The starting design was a 66-residue minibinder set against a RES family NAD+ phosphorylase from Gemmatimonadota, or possibly one domain of that protein. All structures here were modeled, and every effect on binding is a prediction drawn from them.

Target: MSKLKLWRVFPWDAQARAGAEFSPGFKPVGQGVGRFDIPELTPVWYFAESPAHAVAEVIQGLRNQSLEDADLVRFGRRLAIVPVTVTVGRGRHARRLPDLCDPAELASRSVRPDALATFDFAQTQAIARDLFDAGCLGFRWWSALGGDWHATILCDTRCKGVLSFGTPEALTVKSESVAEAAARLAIRIA

Starting design: KLTDNEVAGFFLAAVEQRVAQNPKFLLGFKGDIEKFRAAVDPNDPDYEELMRRFEELQEKYKKLVQ

Structure prediction before any mutation:
């Protein structure tokens, strides 16, 4: 497969120039606390395989609460969802993107599924570092939020010419992706 | 290097811990459970215990969707 379609939720300014803060292709600096962050090596992209999953990652703190349009704001900007095309290539030039949802990949790479899922982020970050040091573009893994929600994690410094961002869409409580994410997380829509 | 059955055991441990905290974690996880179960090597001495644990998770899933 030469291309993947993924999703990202981000704070959006429709007037921002390409690459600027609040545009879809902007990778904020200052990472260091996320599950697979390795700030001394590379910024890291976190993409979801479905729109509902991308929304769920952002609203999960509202479990057992209600959600209103005001909750879909970050840094004074309305959250938007954007499709992202990831070009992985073909043949001998294909970028390496291990599937850590695959038991054979885990076995051959000596990656423990429980070490990927731990809340001890020193362990999860070490796994990501090993894969990035081996030259991988990134990897695919499970979400901590729910079963078949899978995420793709990418090493930003290897993403030159790899990412193509589509047209963002502002999120509201009426958005299908928001409704689906809220239902899966038991969040009521106000 | 990890064997297929070591991977399955670590997977089961991670899932069982999360299910114990919230059984609804299994919603949507059916496909991954089936994939890891299918990878278990029947010639390994751990086979029967691993399959019992997978079957327990699959029974919990069935009860959630009924």
């Amino acid at each position: 497969m030469s291309k993947l379609k993924l999703w990202r939720v981000f704070p959006w300014d429709a007037q921002a120039r390409a690459g600027a803060e609040f545009s879809p292709g902007f990778k904020p600096v200052g990472q260091g606390v996320g599950r697979f962050d390795i700030p001394e090596l590379t910024p890291v992209w976190y993409f979801a395989e479905s729109p509902a999953h991308a929304v769920a990652e952002v609203i999960q703190g509202l479990r057992n609460q209600s959600l209103e349009d005001a909750d879909l704001v970050r840094f004074g900007r309305r959250l938007a969802i954007v499709p992202v095309t990831v070009t992985v290539g073909r043949g001998r030039h294909a970028r390496r993107l291990p599937d850590l949802c695959d038991p054979a990949e885990l076995a051959s790479r000596s990656v423990r599924p429980d070490a990927l899922a731990t809340f001890d982020f020193a362990q999860t970050q070490a796994i990501a570092r090993d894969l990035f040091d081996a030259g991988c573009l990134g990897f695919r893994w499970w979400s901590a939020l729910g079963g078949d929600w899978h995420a793709t994690i990418l090493c930003d410094t290897r993403c030159k010419g790899v990412l193509s961002f589509g047209t963002p869409e502002a999120l509201t409580v009426k958005s299908e992706s928001v409704a689906e994410a809220a239902a899966r997380l038991a969040i009521r829509i106000a | 290097k990890l064997t297929d059955n070591e991977v399955a055991g670590f997977f089961l441990a991670a899932v069982e811990q999360r299910v114990a905290q919230n059984p609804k974690f299994l919603l949507g996880f059916k496909g991954d459970i089936e994939k890891f179960r299918a990878a278990v090597d029947p010639n390994d001495p751990d086979y029967e215990e691993l399959m019992r644990r997978f079957e327990e998770l699959q029974e919990k899933y069935k009860k959630l969707v009924q």

The binder met the target with its N-terminal loop and first two helices. In the loop, K1 and L2 lay against the target's S110, with L2 also reaching R112. From helix 1, V7, F10, F11 and A14 covered target residues between P103 and D114, while R18 hydrogen-bonded to the backbone of the target's A117. From helix 2, G28, F29 and D32 met the target's stretch from W142 to H150, and K35, F36 and A39 gathered around its P103.

This served as the first working design, the best so far, on which substitutions were made and against which they were judged.

## Design 1: position 4

Following D4->L, the complex showed greatly improved predicted binding. The aspartate, in helix 1, had only grazed the target's A107, whereas leucine packed on the target's P103. A proline ring offers a nonpolar surface, which probably suited leucine better than a carboxylate that needs water or polar partners. This became the working design.

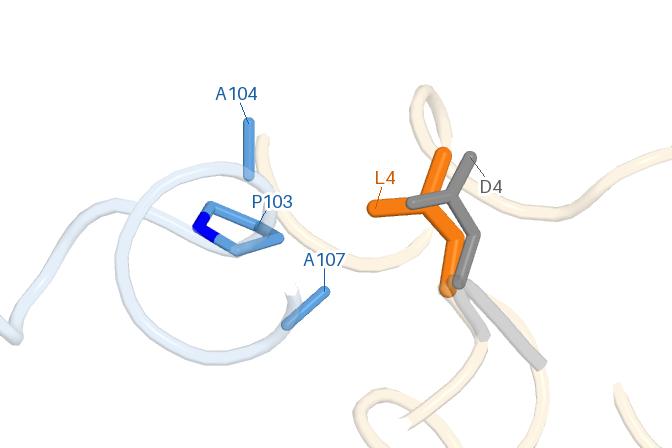
D4->L beside the target's P103, A104 and A107, with the old side chain gray, the new one orange and target residues blue. Each close-up shows one of several predicted models, with close polar atoms joined by dashes; a bond that most other predictions lack is treated as absent in the text.

## Design 2: position 2

Judged against the working design, the L2->S variant's modeled hold on the target was far looser. Leucine had packed on the target's S110 and R112 while its backbone hydrogen-bonded to that of A107. The variant could not be placed reliably, perhaps because serine was too small and polar to seat the N-terminal loop. Leucine stayed.

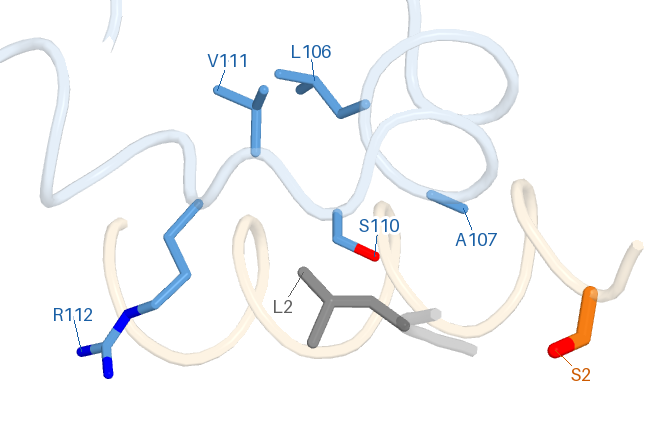
L2->S laid onto the working design's pose, near the target's A107, S110 and R112.

## Design 3: positions 7, 27 and 35

With V7->F + L27->M + K35->E, affinity was expected to fall sharply, and no dependable pose emerged. V7 had nestled among the target's P103, L106, A107 and P113, where a phenyl ring may not have fitted. In helix 2, L27 had touched the target's R184, and K35 had packed on P103 near the like-charged R140. Any benefit from reversing that charge could not be separated out, and the set was dropped.

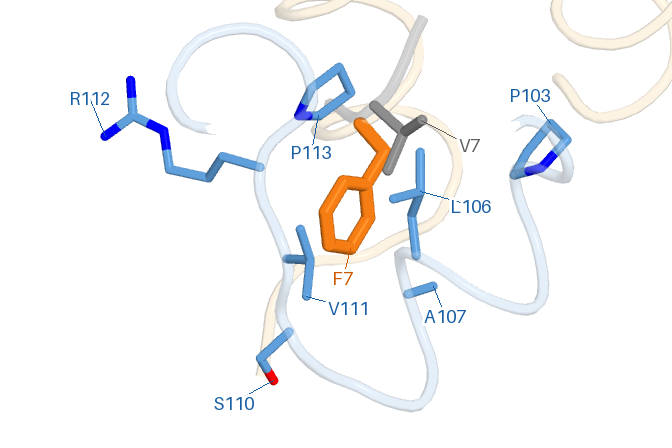
V7->F among the target's P103, L106, A107 and P113.

## Design 4: positions 3, 10 and 29

The binder bearing T3->V + F10->Y + F29->T was predicted to stick less well than the working design. Loop position 3 still just brushed the target's A107, and tyrosine kept phenylalanine's packing on the target's R112, P113 and D114. Threonine at 29 gained a hydrogen bond to the backbone of the target's G147 but gave up W142 and G146. Lost aromatic packing was a plausible cause, though untested alone. None was kept.

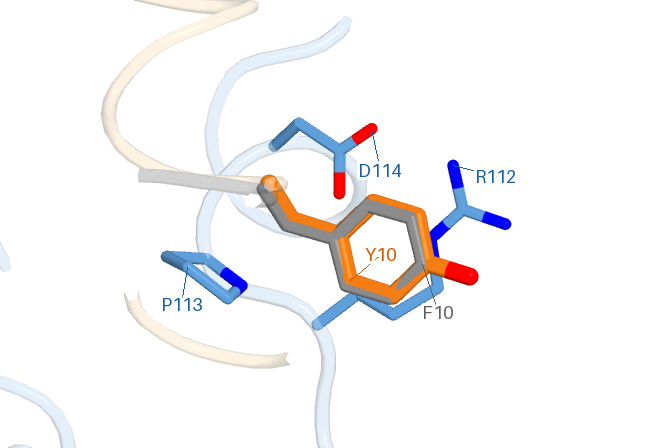
F10->Y against the target's R112, P113 and D114.

## Design 5: position 2

When L2->W was introduced, the computed complex was weaker. Tryptophan preserved both the backbone bond to the target's A107 and the packing on S110 and R112, so the contacts did not explain the decline. Together with serine, it suggested a preference for a medium-sized aliphatic side chain, and leucine remained.

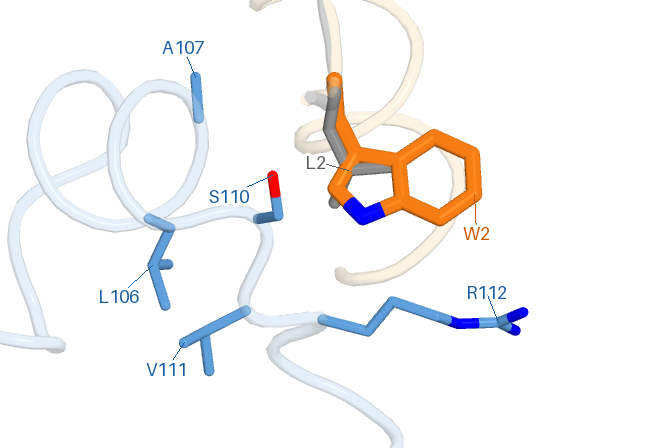
L2->W beside the target's A107, S110 and R112.

## Design 6: positions 2, 4 and 32

Following L2->Y + L4->F + D32->T, predicted binding was impaired. Tyrosine added the target's V111 to leucine's contacts, while phenylalanine left the target's P103 for A104 and A107. In helix 2, threonine traded a hydrogen bond to the target's H150 for bonds to G147 and D148, and neighboring binder backbone joined in. Elsewhere, binder F10, A14 and F36 lost some packing. The new bonds apparently did not offset the other changes, and the design was set aside.

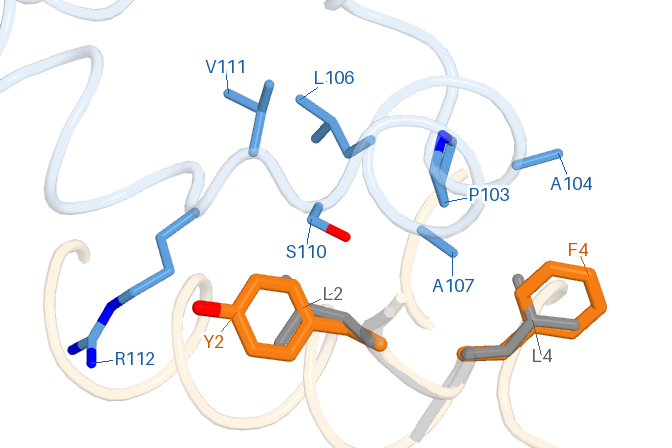
L2->Y + L4->F along the target's P103, A104, A107 and S110 to R112.

## Design 7: positions 1, 10 and 18

Against the working design, the K1->L + F10->R + R18->M variant had a much looser predicted hold, with no trustworthy placement. K1 had hydrogen-bonded to the target's S108 and S110, and R18 to the backbone of A117 and A144; neither replacement had a side chain able to donate such bonds. Arginine at 10 also put positive charge where a ring had lain on the target's R112. Any of these could have contributed, and none was retained.

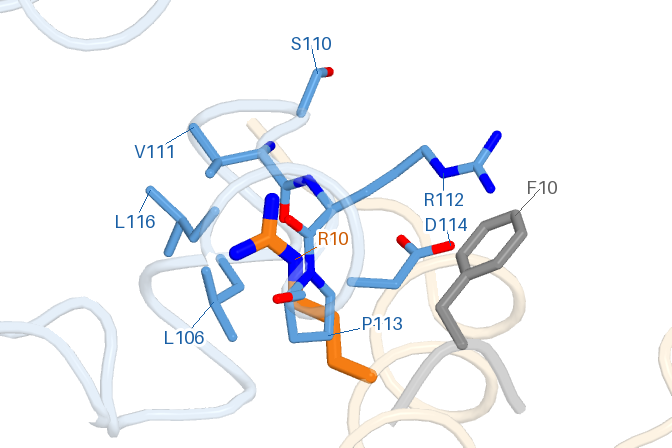
F10->R laid onto the working design's pose, near the target's R112, P113 and D114.

## Design 8: positions 7, 10 and 11

With V7->F + F10->D + F11->L, affinity was expected to drop steeply, and the pose was again uncertain. All three original side chains had packed from helix 1 on the target's P113. Crowding at 7, a carboxylate near the target's D114, or the loss of both original rings might have disrupted that patch. The working design stood.

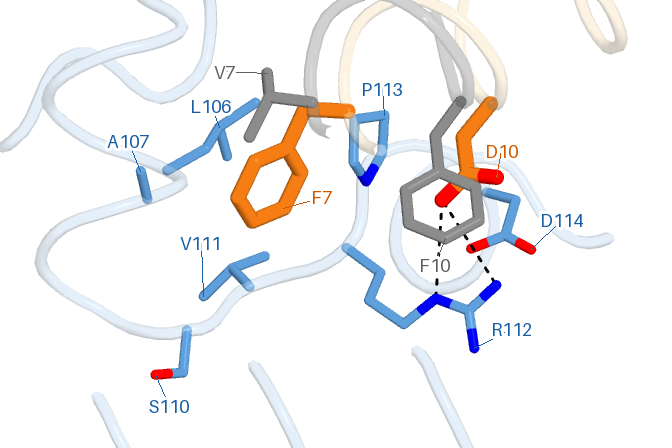
V7->F + F10->D near the target's L106, A107, R112, P113 and D114.

## Design 9: position 18

The binder bearing R18->Q was predicted to stick about as well as the working design. Arginine's hydrogen bonds to the backbone of the target's A117 and A144 vanished, and glutamine found no lasting partner. Those bonds were probably worth little, unless a new backbone bond between binder G28 and target G147 helped compensate. Arginine was retained.

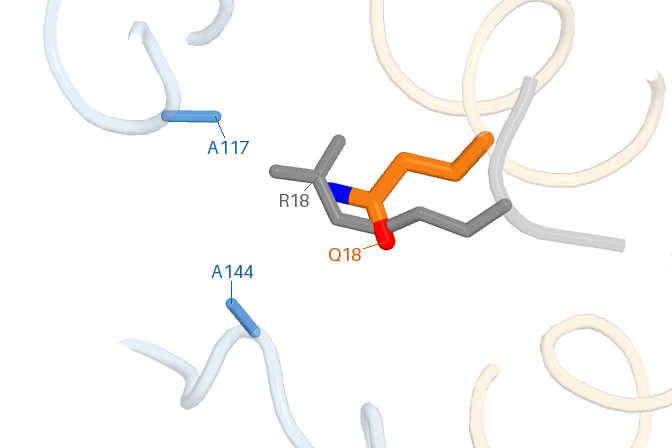
R18->Q near the target's A117 and A144.

## Design 10: position 27

When L27->Q was introduced, the modeled complex was far weaker. Leucine had packed on the target's R184 and hydrogen-bonded to it through its backbone. The variant had no reliable pose from which to read new contacts, so the cause stayed unclear. Glutamine was discarded.

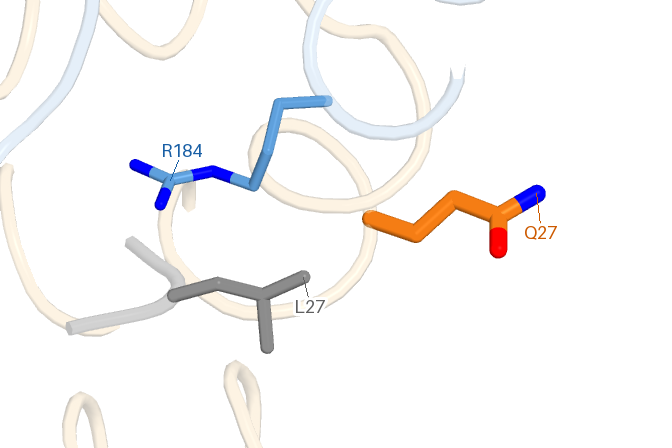
L27->Q laid onto the working design's pose, near the target's R184.

## Design 11: position 27

Following L27->Y, predicted binding was essentially unchanged. Tyrosine gave up the target's R184 and only skimmed G147, while binder F29 lost its packing on the target's G146. The R184 contact therefore looked dispensable, and losing it was unlikely to explain glutamine's result. The working design kept leucine.

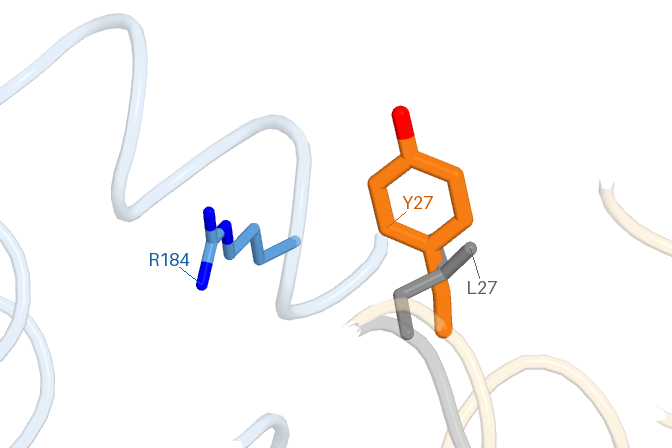
L27->Y near the target's R184.

## Design 12: positions 3, 24 and 32

Judged against the working design, the T3->S + K24->G + D32->K variant's predicted hold was far firmer. Position 3 still grazed the target's A107, and glycine at 24, in helix 2, gave up a faint touch on the target's A183.

The main contact change was at 32. Aspartate had only hydrogen-bonded to the target's H150. Lysine kept a bond there, added one to the backbone of G147, and packed on C101, W142 and H150. Its long hydrocarbon stem and terminal amine plausibly suited this mixed nonpolar and polar site, although no variant isolated it. Binder R18 also gained packing, while F11, A14 and F29 lost some. All three substitutions entered the working design.

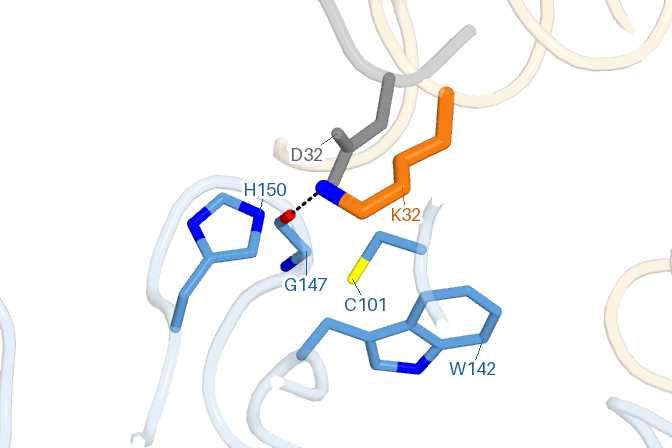
D32->K among the target's C101, W142, G147 and H150.

## Design 13: position 29

With F29->Y, affinity was expected to stay about where it was. The ring still lay on the target's G147, but packing on W142 gave way to a hydrogen bond, and binder K32 and F36 lost some packing. The exchange seemed roughly even, so phenylalanine stayed.

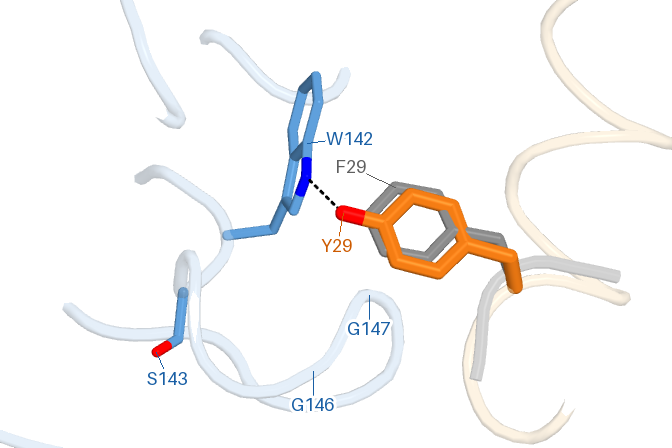
F29->Y beside the target's W142 and G147.

## Design 14: position 58

The binder bearing Q58->F was predicted to stick worse than the working design. Neither residue, out on helix 3, made steady contact with the target. Binder K32 lost packing on the target's H150, but that had also happened in the previous design without a net cost, so the contacts offered no clear explanation. Glutamine remained.

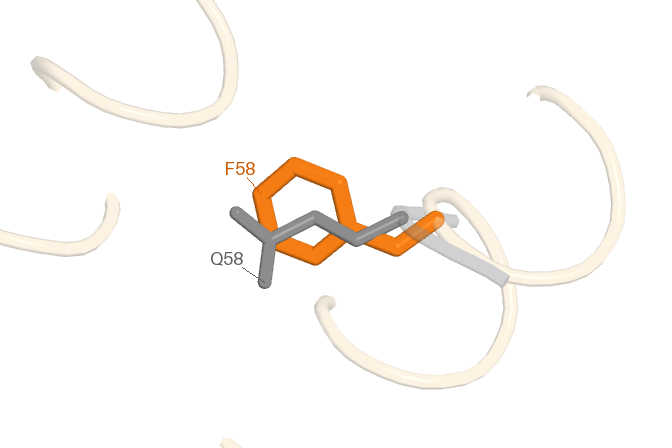
Q58->F, with no target residue close enough to be drawn.

## Design 15: position 28

When G28->L was introduced, the computed complex was weaker. Leucine kept glycine's backbone bond to the target's D148, added one to G147, and packed on G146 and R184. Helix 1 gained contacts too, but binder K32 lost packing on the target's C101 and H150, and binder F36 on C101. A side chain here may have nudged helix 2 out of its preferred seat. Glycine was kept.

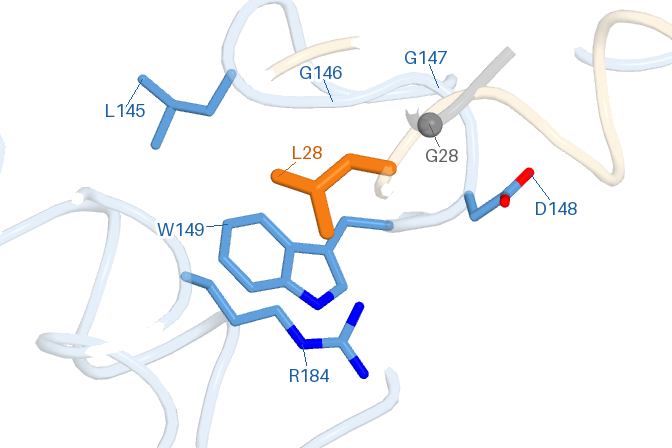
L28 of the G28->L variant beside the target's G146, G147, D148 and R184.

## Design 16: position 27

Following L27->P, the complex showed improved predicted binding. By this stage leucine had no steady target contact, and proline made none either. Binder R18 regained a hydrogen bond to the backbone of the target's A144, but R18->Q had suggested that bond mattered little. Proline restricts the backbone and may have acted through local shape, though the contacts did not explain the gain. It joined the working design.

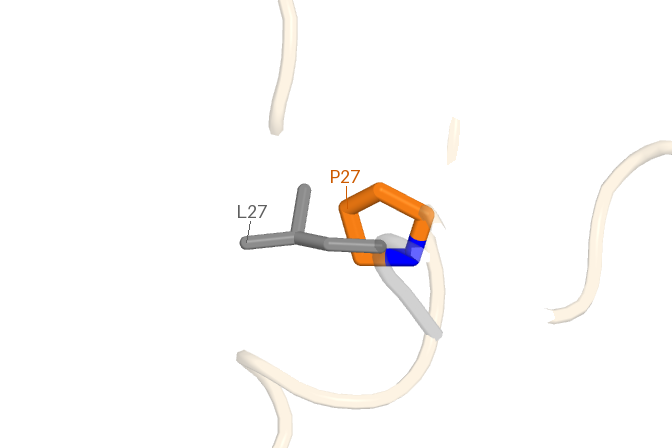
L27->P, with no target residue near enough to be drawn.

## Design 17: position 7

Against the working design, the V7->I variant's modeled hold was neither appreciably firmer nor looser. Isoleucine packed on the target's P103, L106 and A107 just as valine had, while binder L2 slipped off the target's R112. The site apparently tolerated an extra carbon without rewarding it, and valine stayed.

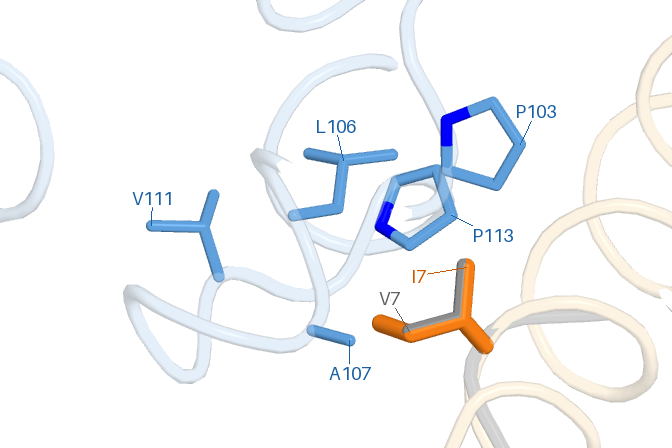
V7->I among the target's P103, L106 and A107.

## What the predictions favor

The best design overall was design 16, carrying T3->S + D4->L + K24->G + L27->P + D32->K. It was predicted to bind far better than the starting design, with a confidently modeled interface.

Final design: KLSLNEVAGFFLAAVEQRVAQNPGFLPGFKGKIEKFRAAVDPNDPDYEELMRRFEELQEKYKKLVQ

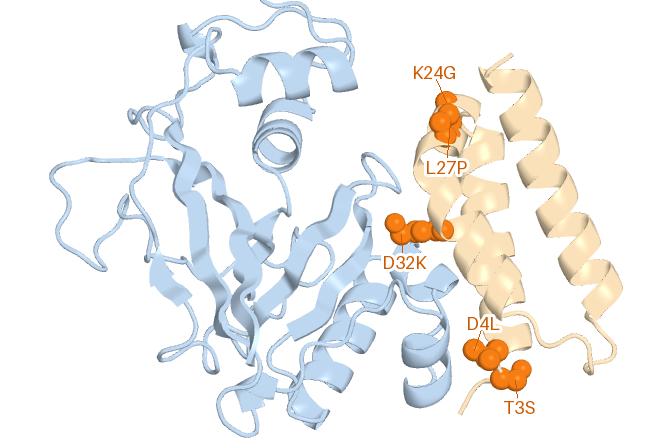
The whole final complex, with the target pale blue, the binder pale orange and side chains that differ from the start as orange spheres.

The predictions favored nonpolar cover for the target's P103, L106 and A107: leucine at binder position 4 and valine or isoleucine at 7, alongside F36 and A39, which were never varied. Near the target's S110 to D114, they favored leucine at 2 and phenylalanine at 10, although position 10 was only changed in combinations.

Around the target's W142 to H150, they favored glycine at binder position 28, phenylalanine or tyrosine at 29, and, with the caveat that it arrived with two other substitutions, lysine at 32. Proline did best at 27 without steady target contact, while arginine at 18 was replaceable by glutamine.

The choices to avoid were serine or tryptophan at binder position 2, glutamine at 27, leucine at 28 and phenylalanine at 58. Phenylalanine at 7 and charged residues at 10 were suspect, though only on evidence from combinations. Side chains that matched their patch of target in size and chemistry were a better guide to predicted binding than added contacts alone.